Biochemist: The target is the organic hydroperoxide resistance transcriptional regulator from Alphaproteobacteria: MDRSLTTDDLLCFSVYAVNHAISRLYRPLLAPLGLTYPQYLVLVALWDRDQRRVNDLGAELQLDSNTLTPLLKRMEAAGLVTRQRNPEDERSLIVTLTAKGRDLQSHAGALTTCVQDAMGEDLDELAALRDRLHALRDRLEQQ

The starting binder is an antibody Fv: VH: QVQLVQSGAEVKKPGASVKVSCKAFGYNFLKDVIHWVRQAPGQGLEWVGWIYPKINMINYAQKFQGRVTMTRDTSISTAYMELSRLRSDDTAVYYCARTPADERIAKIWGQGTMVTVSS VL: DIQMTQSPSSVSASVGDRVTIACRASESIDNNLNWYQQRPGKAPQLLIYAASNLASGVPSRFSGSGSGTDFTLTINSLQPEDFATYYCQQYEGLTVTFGGGTKLEIK

A model of the two together, with the target as the first chain:
């Protein structure tokens, strides 16, 4: 007795659609800084903990090496990060913020405020949503 | 049709503040970065800073940090530059200029505002 | 801050001459360099962007070249309307720096 499925019935598509909407929201906001949304995510991760192994960064950001390596190369060329061979594992690199990459953190507050306003004004509800998404991510990663 | 129109000339005493306005016409104020650039008489161009009105993102030249405040009112498509604790060497023409947020090209400049600081 | 050194500070030339103006950055700015023309009493106007691209409506007698730290503006066959002051401007990173300017005067 079930009706035909549509993409609106799929939780996975709902998550996919929100991710795309977030990317489109960030694009014009990041343009004056010369950043793409994935580059901004890398900076956010490094502002939290600098000097990261590429593999660890990829795991945190859910990016494989085919995506992350060209991204980091472009960020190094833009003077945002440096990449140095990891003395403990020659197949991996350590990513470190430059002064330029670190200084961009001063703009994160304006970006955060604008994005929060676009998502809605109930900060408790947004925090609850984030926590539920983290729980779903963790459950899926145990499969 | 696209233009930036600045407020009129100002004469100030040392220690005062000045606030220069820059009103945008003929384009979407929220798509561009507004730069402020000054030029003392007989001197070259000197960058003061920029503001991105869409999200109030601001960057000042180090020389002016602590004395300059850039603001905007998006409802009337106007940017402002306020310079405090004026000295005689702040005497200059102050320009605003627009650059598209996704390009770094200042094609449109305001007419300039002469600020004279004298005792 | 990236320092921009512009030379010469002034040039005297005749209509029809070829004029070359140099601009040097204190560190690499790749091709993130613009050239502006400023006539007396007027706001600056863009001539060249990204080191070598002519802005819309700029005559082909203007050309720009260079990358890294050394850049050049060339005016072939100087015209009466070209007597003005010329500025280079870097936009590497979040800050902006102008060269000191080159005043082009009629001989």
């Amino acid at each position: 007795m079930d009706r035909s499925l549509t993409t609106d019935d799929l939780l996975c598509f709902s998550v996919y659609a929100v991710n795309h909407a977030i990317s489109r929201l960030y694009r014009p906001l990041l343009a004056p800084l010369g950043l793409t949304y994935p580059q901004y995510l890398v900076l956010v991760a490094l502002w939290d903990r600098d000097q990261r192994r590429v593999n660890d960064l990829g795991a945190e950001l859910q990016l494989d090496s085919n995506t992350l390596t060209p991204l980091l190369k472009r960020m190094e060329a833009a003077g945002l990060v440096t990449r140095q061979r990891n003395p403990e594992d020659e197949r991996s690199l350590i990513v470190t913020l430059t002064a330029k990459g670190r200084d961009l953190q001063s703009h994160a507050g304006a970006l955060t405020t604008c994005v929060q306003d676009a998502m809605g004004e109930d900060l408790d509800e947004l925090a609850a949503l984030r926590d539920r998404l983290h729980a779903l991510r963790d459950r899926l990663e145990q499969q | 049709q696209v233009q930036l129109v600045q407020s009129g000339a100002e004469v100030k005493k040392p220690g005062a503040s000045v606030k220069v306005s820059c009103k945008a016409f003929g384009y979407n104020f929220l798509k561009d970065v507004i730069h402020w650039v000054r030029q003392a008489p007989g001197q070259g161009l000197e960058w003061v800073g920029w503001i991105y009105p869409k999200i109030n993102m601001i960057n000042y030249a180090q020389k002016f940090q602590g004395r300059v405040t850039m603001t905007r009112d998006t409802s009337i498509s106007t940017a402002y530059m306020e310079l405090s604790r004026l000295r005689s060497d702040d005497t200059a023409v102050y320009y605003c200029a627009r650059t598209p947020a996704d390009e770094r090209i200042a094609k449109i400049w305001g007419q300039g505002t002469m600020v004279t600081v004298s005792s | 801050d990236i320092q921009m050194t512009q030379s010469p500070s002034s040039v005297s030339a005749s209509v029809g001459d070829r004029v070359t103006i140099a601009c040097r950055a204190s560190e690499s700015i790749d091709n993130n360099l613009n050239w502006y023309q400023q006539r007396p009493g007027k706001a600056p106007q863009l001539l060249i962007y990204a080191a070598s691209n002519l802005a819309s409506g700029v005559p082909s007698r203007f050309s720009g070249s260079g990358s890294g730290t050394d850049f050049t503006l060339t005016i072939n066959s100087l015209q009466p309307e070209d007597f003005a002051t010329y500025y280079c401007q870097q936009y590497e990173g979040l800050t902006v720096t102008f060269g000191g300017g080159t005043k082009l005067e009629i001989k």

Where do they meet?

Structural biologist: On a largely helical, nonpolar patch. Numbering is sequential along each chain; H: and L: mark the binder's heavy and light chains, and target residues have no prefix. The heavy loops cover P28, L29, P32 and L33 and reach H107, L111 and C114, while CDR-L3 meets L33, K100 and L104. All structures and outcomes here come from computation rather than experiment.

Biochemist: How do Y to A at position H:52 and G to P at L:93 affect affinity?

Structural biologist: Predicted affinity decreases. H:Y52 hydrogen-bonds to the P28 backbone and rests against L29 and P32, whereas L:G93 only grazes K100. The variant cannot be placed reliably; losing the ring or stiffening the light loop could be responsible.

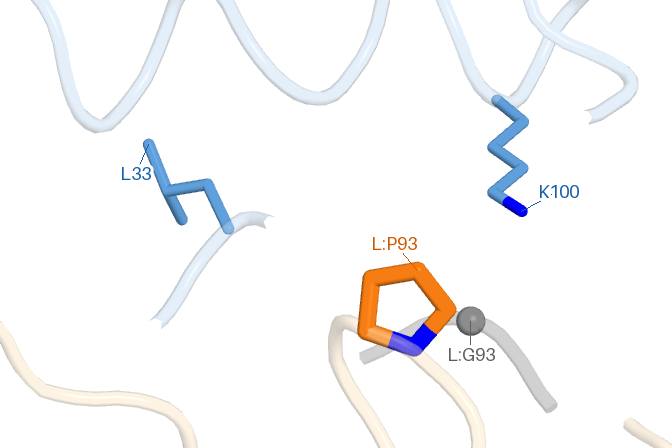
G to P at L:93, overlaid on the earlier pose, with the old residue gray, the new orange, and target L33 and K100 blue. These views use one predicted model apiece and draw its polar contacts as dashes; the text goes by what most predictions agree on, which may be fewer bonds.

Biochemist: Are I to F at H:55 and L to Q at L:94 favourable?

Structural biologist: No, strongly unfavourable in the prediction. H:I55 contacts L29, L111 and C114, and L:L94 contacts L33 and L104. Added bulk or polarity may suit these surfaces poorly, but there is no dependable pose to check.

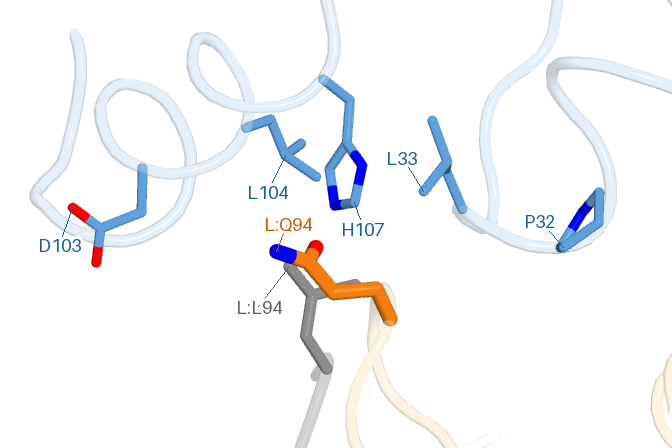
L to Q at L:94, near L33, L104 and H107.

Biochemist: Does D to E at H:102 make a better or worse binder?

Structural biologist: A better one, as modelled, and it becomes the current lead. Aspartate just brushes A31; glutamate forms a salt bridge with R27 and lies against P28. The extra methylene probably supplies the reach.

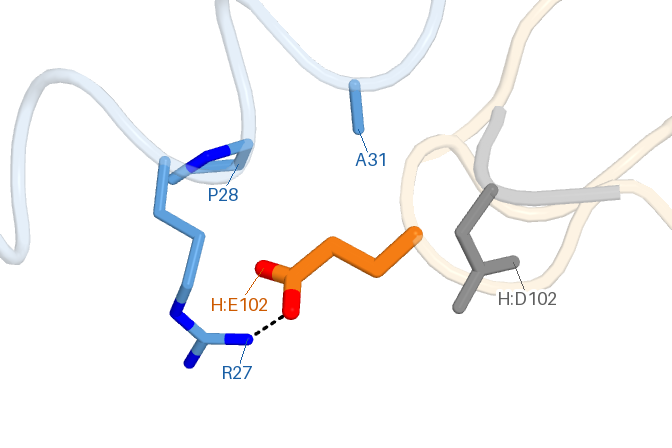
D to E at H:102, with R27, P28 and A31.

Biochemist: Are M to T at H:57 and A to F at H:101 harmful or helpful?

Structural biologist: Very harmful, by prediction. H:M57 spans P32, L33 and H107, while H:A101 skims P28, A31 and P32. No reliable pose emerges. Threonine may be too short, or phenylalanine too large.

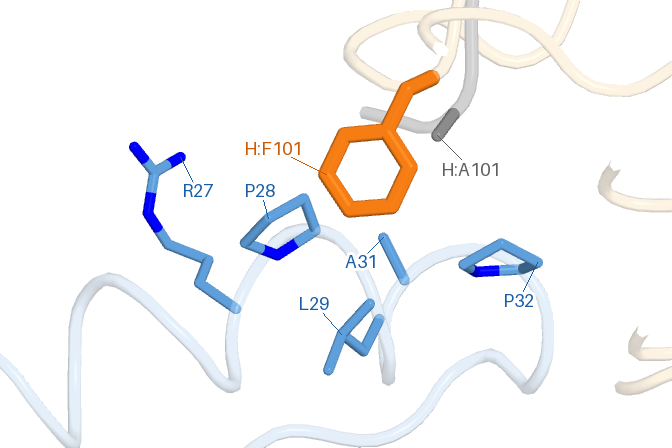
A to F at H:101, overlaid on the earlier pose beside P28, A31 and P32.

Biochemist: What do W to I at H:50 and E to W at L:92 do to affinity?

Structural biologist: Computed affinity falls sharply. H:W50 covers P32 and L33, whereas L:E92 hardly reaches A78 in the current lead. I suspect the lost indole, but the swaps are not separated and the new geometry is uncertain.

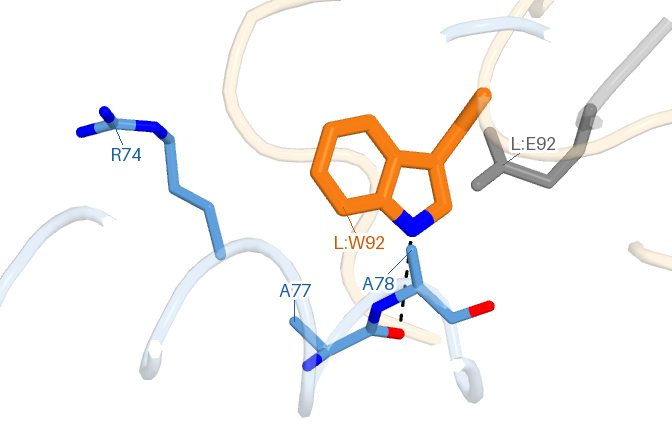
E to W at L:92, near R74, A77 and A78.

Biochemist: Is I to P at H:55 a favourable swap?

Structural biologist: Yes, it is predicted to be favourable and is carried forward. Proline keeps isoleucine's contacts with L29 and C114. Nearby, H:K54 gains C114, H:M57 trades P32 for L111, and H:A101 settles against P28. Proline's constrained backbone may shape CDR-H2 to fit the helices.

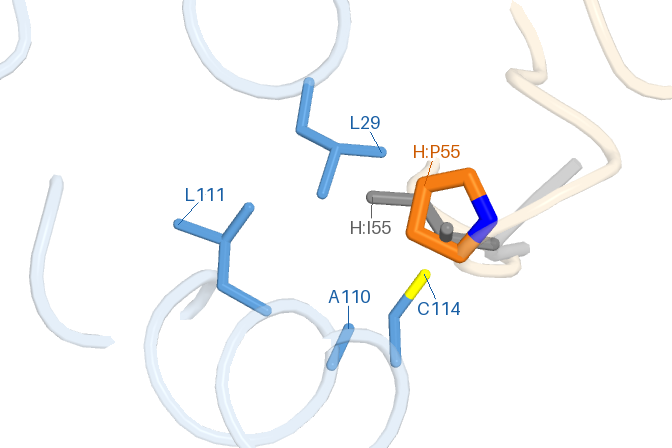
I to P at H:55, with L29, L111 and C114.

Biochemist: Is the binder better or worse with E to K at H:102?

Structural biologist: Worse, as computed. The R27 salt bridge disappears, lysine merely grazes P28, and H:A101 leaves P32. A positive charge is probably unwelcome beside that arginine.

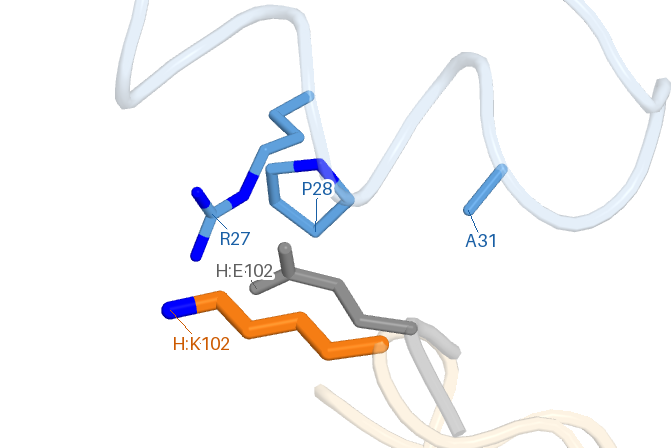
E to K at H:102, beside R27 and P28.

Biochemist: Do L to P at L:94 and V to Y at L:96 help or harm the complex?

Structural biologist: They are predicted to help, and both join the current lead. Proline retains leucine's contacts with L33 and L104. Valine has no consistent partner, but tyrosine lies against P32 and hydrogen-bonds to its backbone. H:N59 also gains packing against H107, and H:R104 against A31. The tyrosine is a tempting explanation, though this step cannot divide the credit.

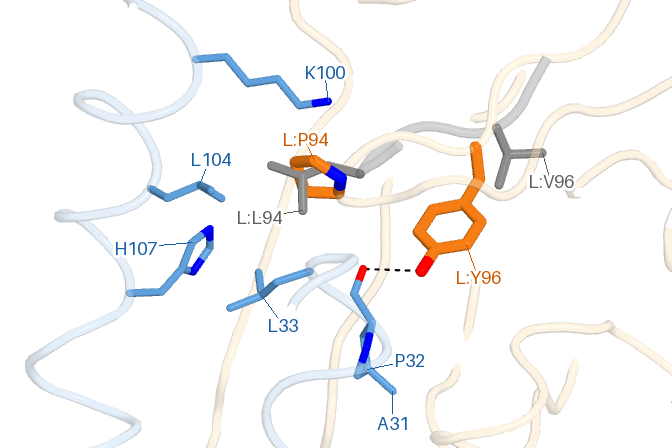
L to P at L:94 and V to Y at L:96, with P32, L33 and L104.

Biochemist: How does affinity respond to P to I at H:55 with R to N at H:104?

Structural biologist: It is expected to drop steeply. Isoleucine still meets L29 and C114, but H:Y52 loses its hydrogen bond and H:K54 loses C114. Asparagine scarcely reaches A31 and P32, where arginine rests. Both loop shape and side-chain length may matter.

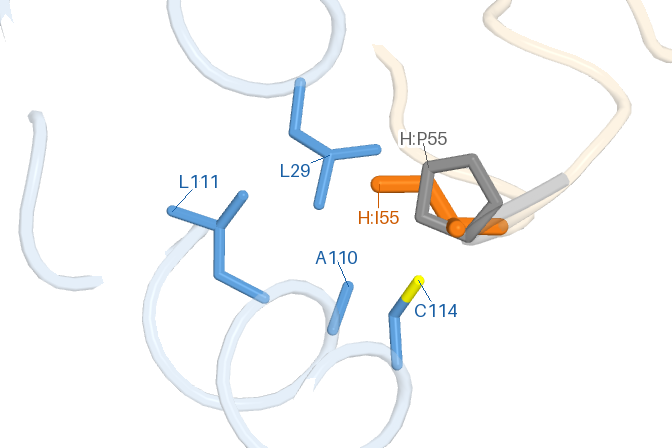
P to I at H:55, near L29 and C114.

Biochemist: Is R to K at H:104 favourable?

Structural biologist: It is neutral in the prediction, so arginine stays. Lysine gives up P32 but keeps A31 and hydrogen-bonds to its backbone, apparently an even trade between long, basic side chains.

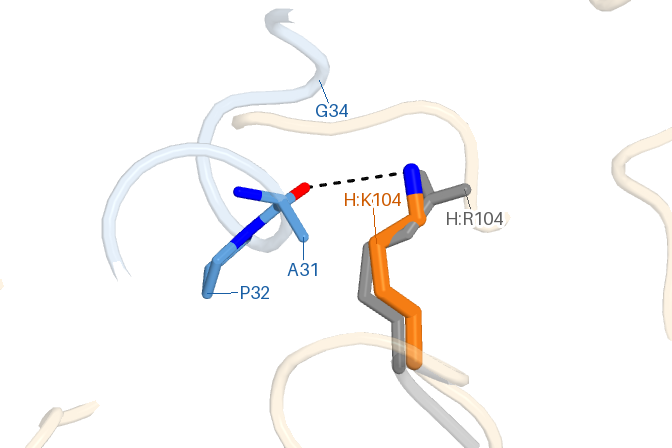
R to K at H:104, with A31, P32 and G34.

Biochemist: Do N to I at H:59 and P to M at L:94 give a better or worse binder?

Structural biologist: A much worse one, as modelled. Isoleucine cannot make asparagine's hydrogen bond to H107. Methionine keeps L33 and L104, yet L:Y96 loses its hold on P32 and H:R104 leaves A31, suggesting a disturbance that spreads to neighbours.

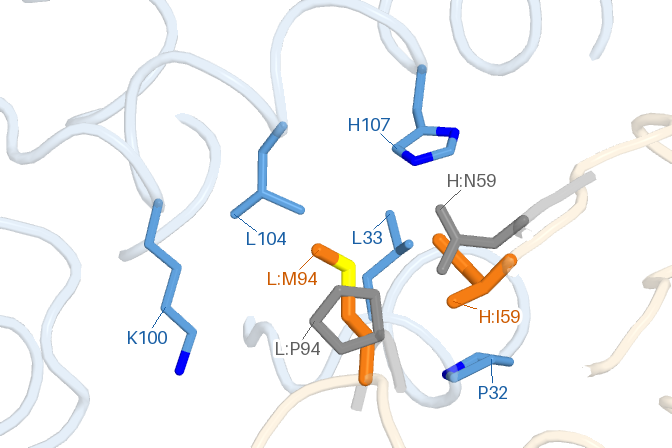
P to M at L:94 and N to I at H:59, near L33, L104 and H107.

Biochemist: Are P to Y at H:55 and R to L at H:104 helpful or harmful?

Structural biologist: They are computed to be very harmful. Tyrosine keeps L29 and C114, and leucine keeps A31 and P32. However, H:Y52 loses L29 and its bond to P28, and H:K54 loses C114. Similar losses accompany isoleucine at H:55, so proline may position these neighbours.

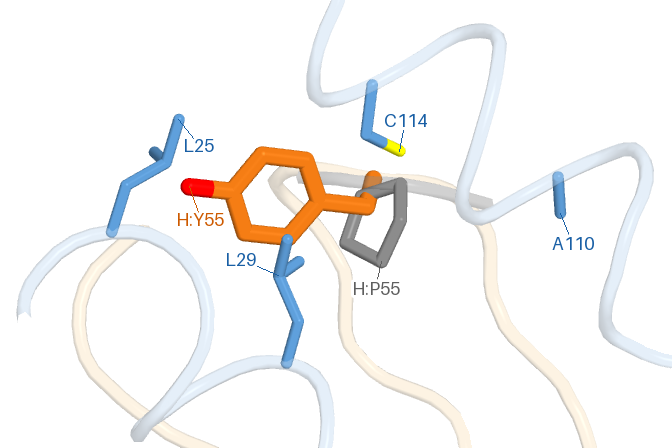
P to Y at H:55, with L25, L29 and C114.

Biochemist: What happens to affinity with R to M at H:104 and P to E at L:94?

Structural biologist: Predicted affinity decreases greatly. Methionine holds P32 but not A31. Glutamate keeps L33 and L104 and hydrogen-bonds to H107, while H:N59 loses that histidine and L:Y96 loses its bond to P32. A charge against two leucines may also be costly.

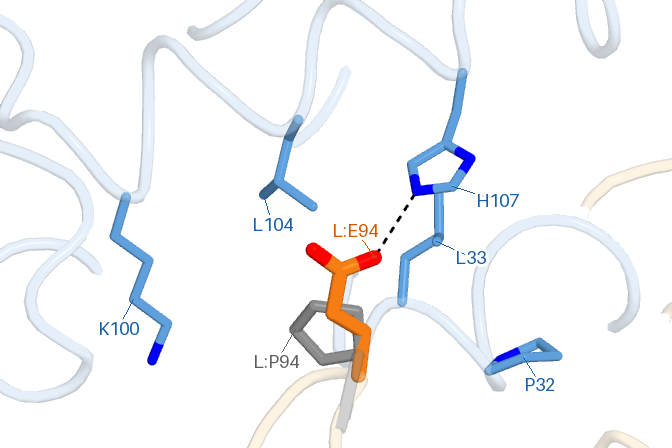
P to E at L:94, beside L33, L104 and H107.

Biochemist: Is E to F at H:102 with P to L at L:94 favourable?

Structural biologist: No, the prediction is strongly unfavourable. Phenylalanine touches R27, P28 and A31 but cannot form the salt bridge. Leucine preserves proline's partners, yet H:N59, H:A101 and H:R104 each lose some packing. The missing charge plausibly contributes.

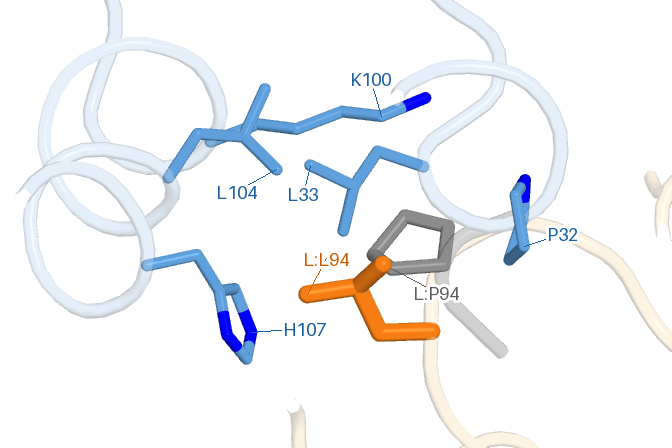
P to L at L:94, with L33 and L104.

Biochemist: Does M to N at H:57 leave a better or worse binder?

Structural biologist: A far worse one, by prediction. Methionine lies across L33, H107 and L111, and the variant has no trustworthy pose. A short, polar amide probably cannot fill that largely hydrophobic space.

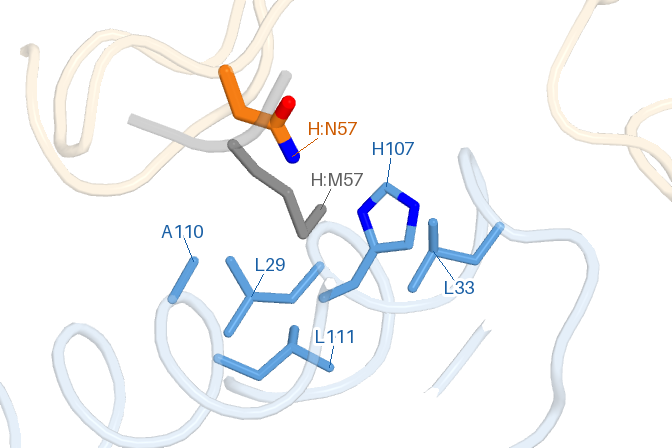
M to N at H:57, near L33, H107 and L111.

Biochemist: Does Y to V at H:52 harm or help?

Structural biologist: It harms the modelled complex. Tyrosine covers P28, L29 and P32 and bonds to the P28 backbone; valine only brushes P32. H:P55 gains A110 and H:M57 trades L33 for L29, but H:K54 loses C114 and H:N59 its hydrogen bond. The tyrosine seems to anchor the loop.

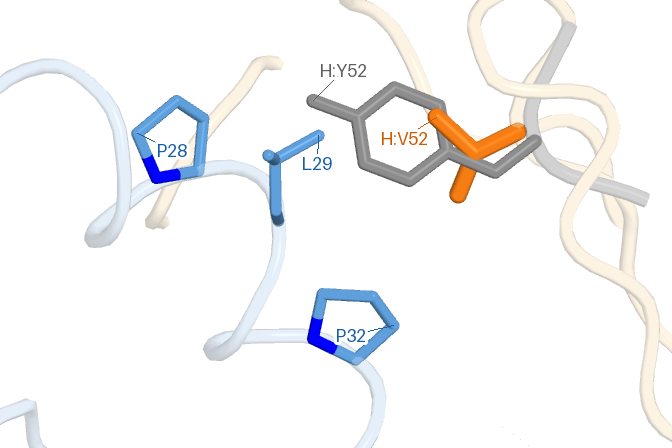
Y to V at H:52, with P28, L29 and P32.

Biochemist: How do A to R at H:101 and G to Y at L:93 affect affinity?

Structural biologist: Computed affinity falls a long way. Alanine sits against P28 and P32, while arginine finds no stable partner. Where glycine only skims the target, tyrosine meets L33 and its backbone bonds to K100, which also gains a salt bridge with L:E92. Yet H:N59, H:R104 and L:P94 lose packing, so the gains apparently fail to compensate.

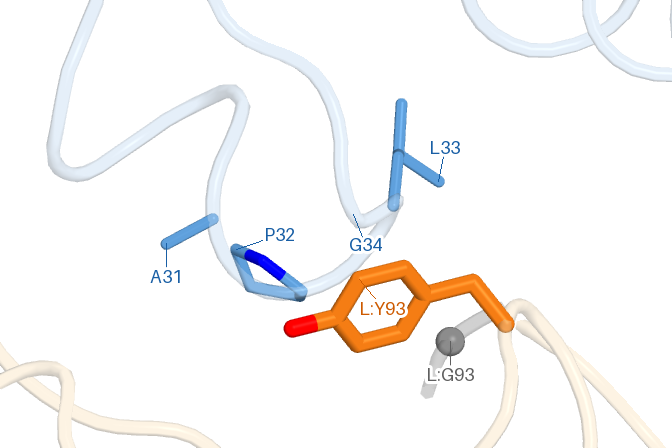
G to Y at L:93, near P32, L33 and G34.

Biochemist: Which design ranks highest overall?

Structural biologist: The one carrying D to E at H:102, I to P at H:55, L to P at L:94 and V to Y at L:96. It is predicted to bind far better than the start, with a confidently modelled interface: VH: QVQLVQSGAEVKKPGASVKVSCKAFGYNFLKDVIHWVRQAPGQGLEWVGWIYPKPNMINYAQKFQGRVTMTRDTSISTAYMELSRLRSDDTAVYYCARTPAEERIAKIWGQGTMVTVSS VL: DIQMTQSPSSVSASVGDRVTIACRASESIDNNLNWYQQRPGKAPQLLIYAASNLASGVPSRFSGSGSGTDFTLTINSLQPEDFATYYCQQYEGPTYTFGGGTKLEIK

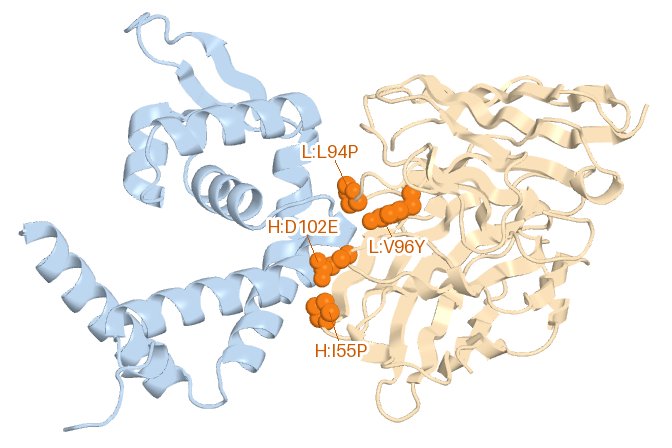
The whole complex, target pale blue and binder pale orange, with side chains that differ from the start as orange spheres.

Biochemist: What does this target want from a binder?

Structural biologist: The predictions favour close, mostly nonpolar cover around P28, L29, P32 and L33. Aromatic H:W50, H:Y52 and L:Y96 provide it alongside small H:V33 and H:A101, with both tyrosines bonding to the target backbone. They also favour a long hydrophobic methionine at H:57 and proline at H:55. Proline at L:94 fits too, though it is never changed alone.

Around that core, the models prefer glutamate at H:102 to reach R27, retain H:N59 as a hydrogen-bond partner for H107, and accept arginine or lysine at H:104.

They argue against a positive charge facing R27, a short polar residue at H:57 and losing the H:52 ring. Less certainly, since the evidence comes from paired swaps, they disfavour bulk at H:55 or H:101 and new contacts bought at the expense of neighbouring ones.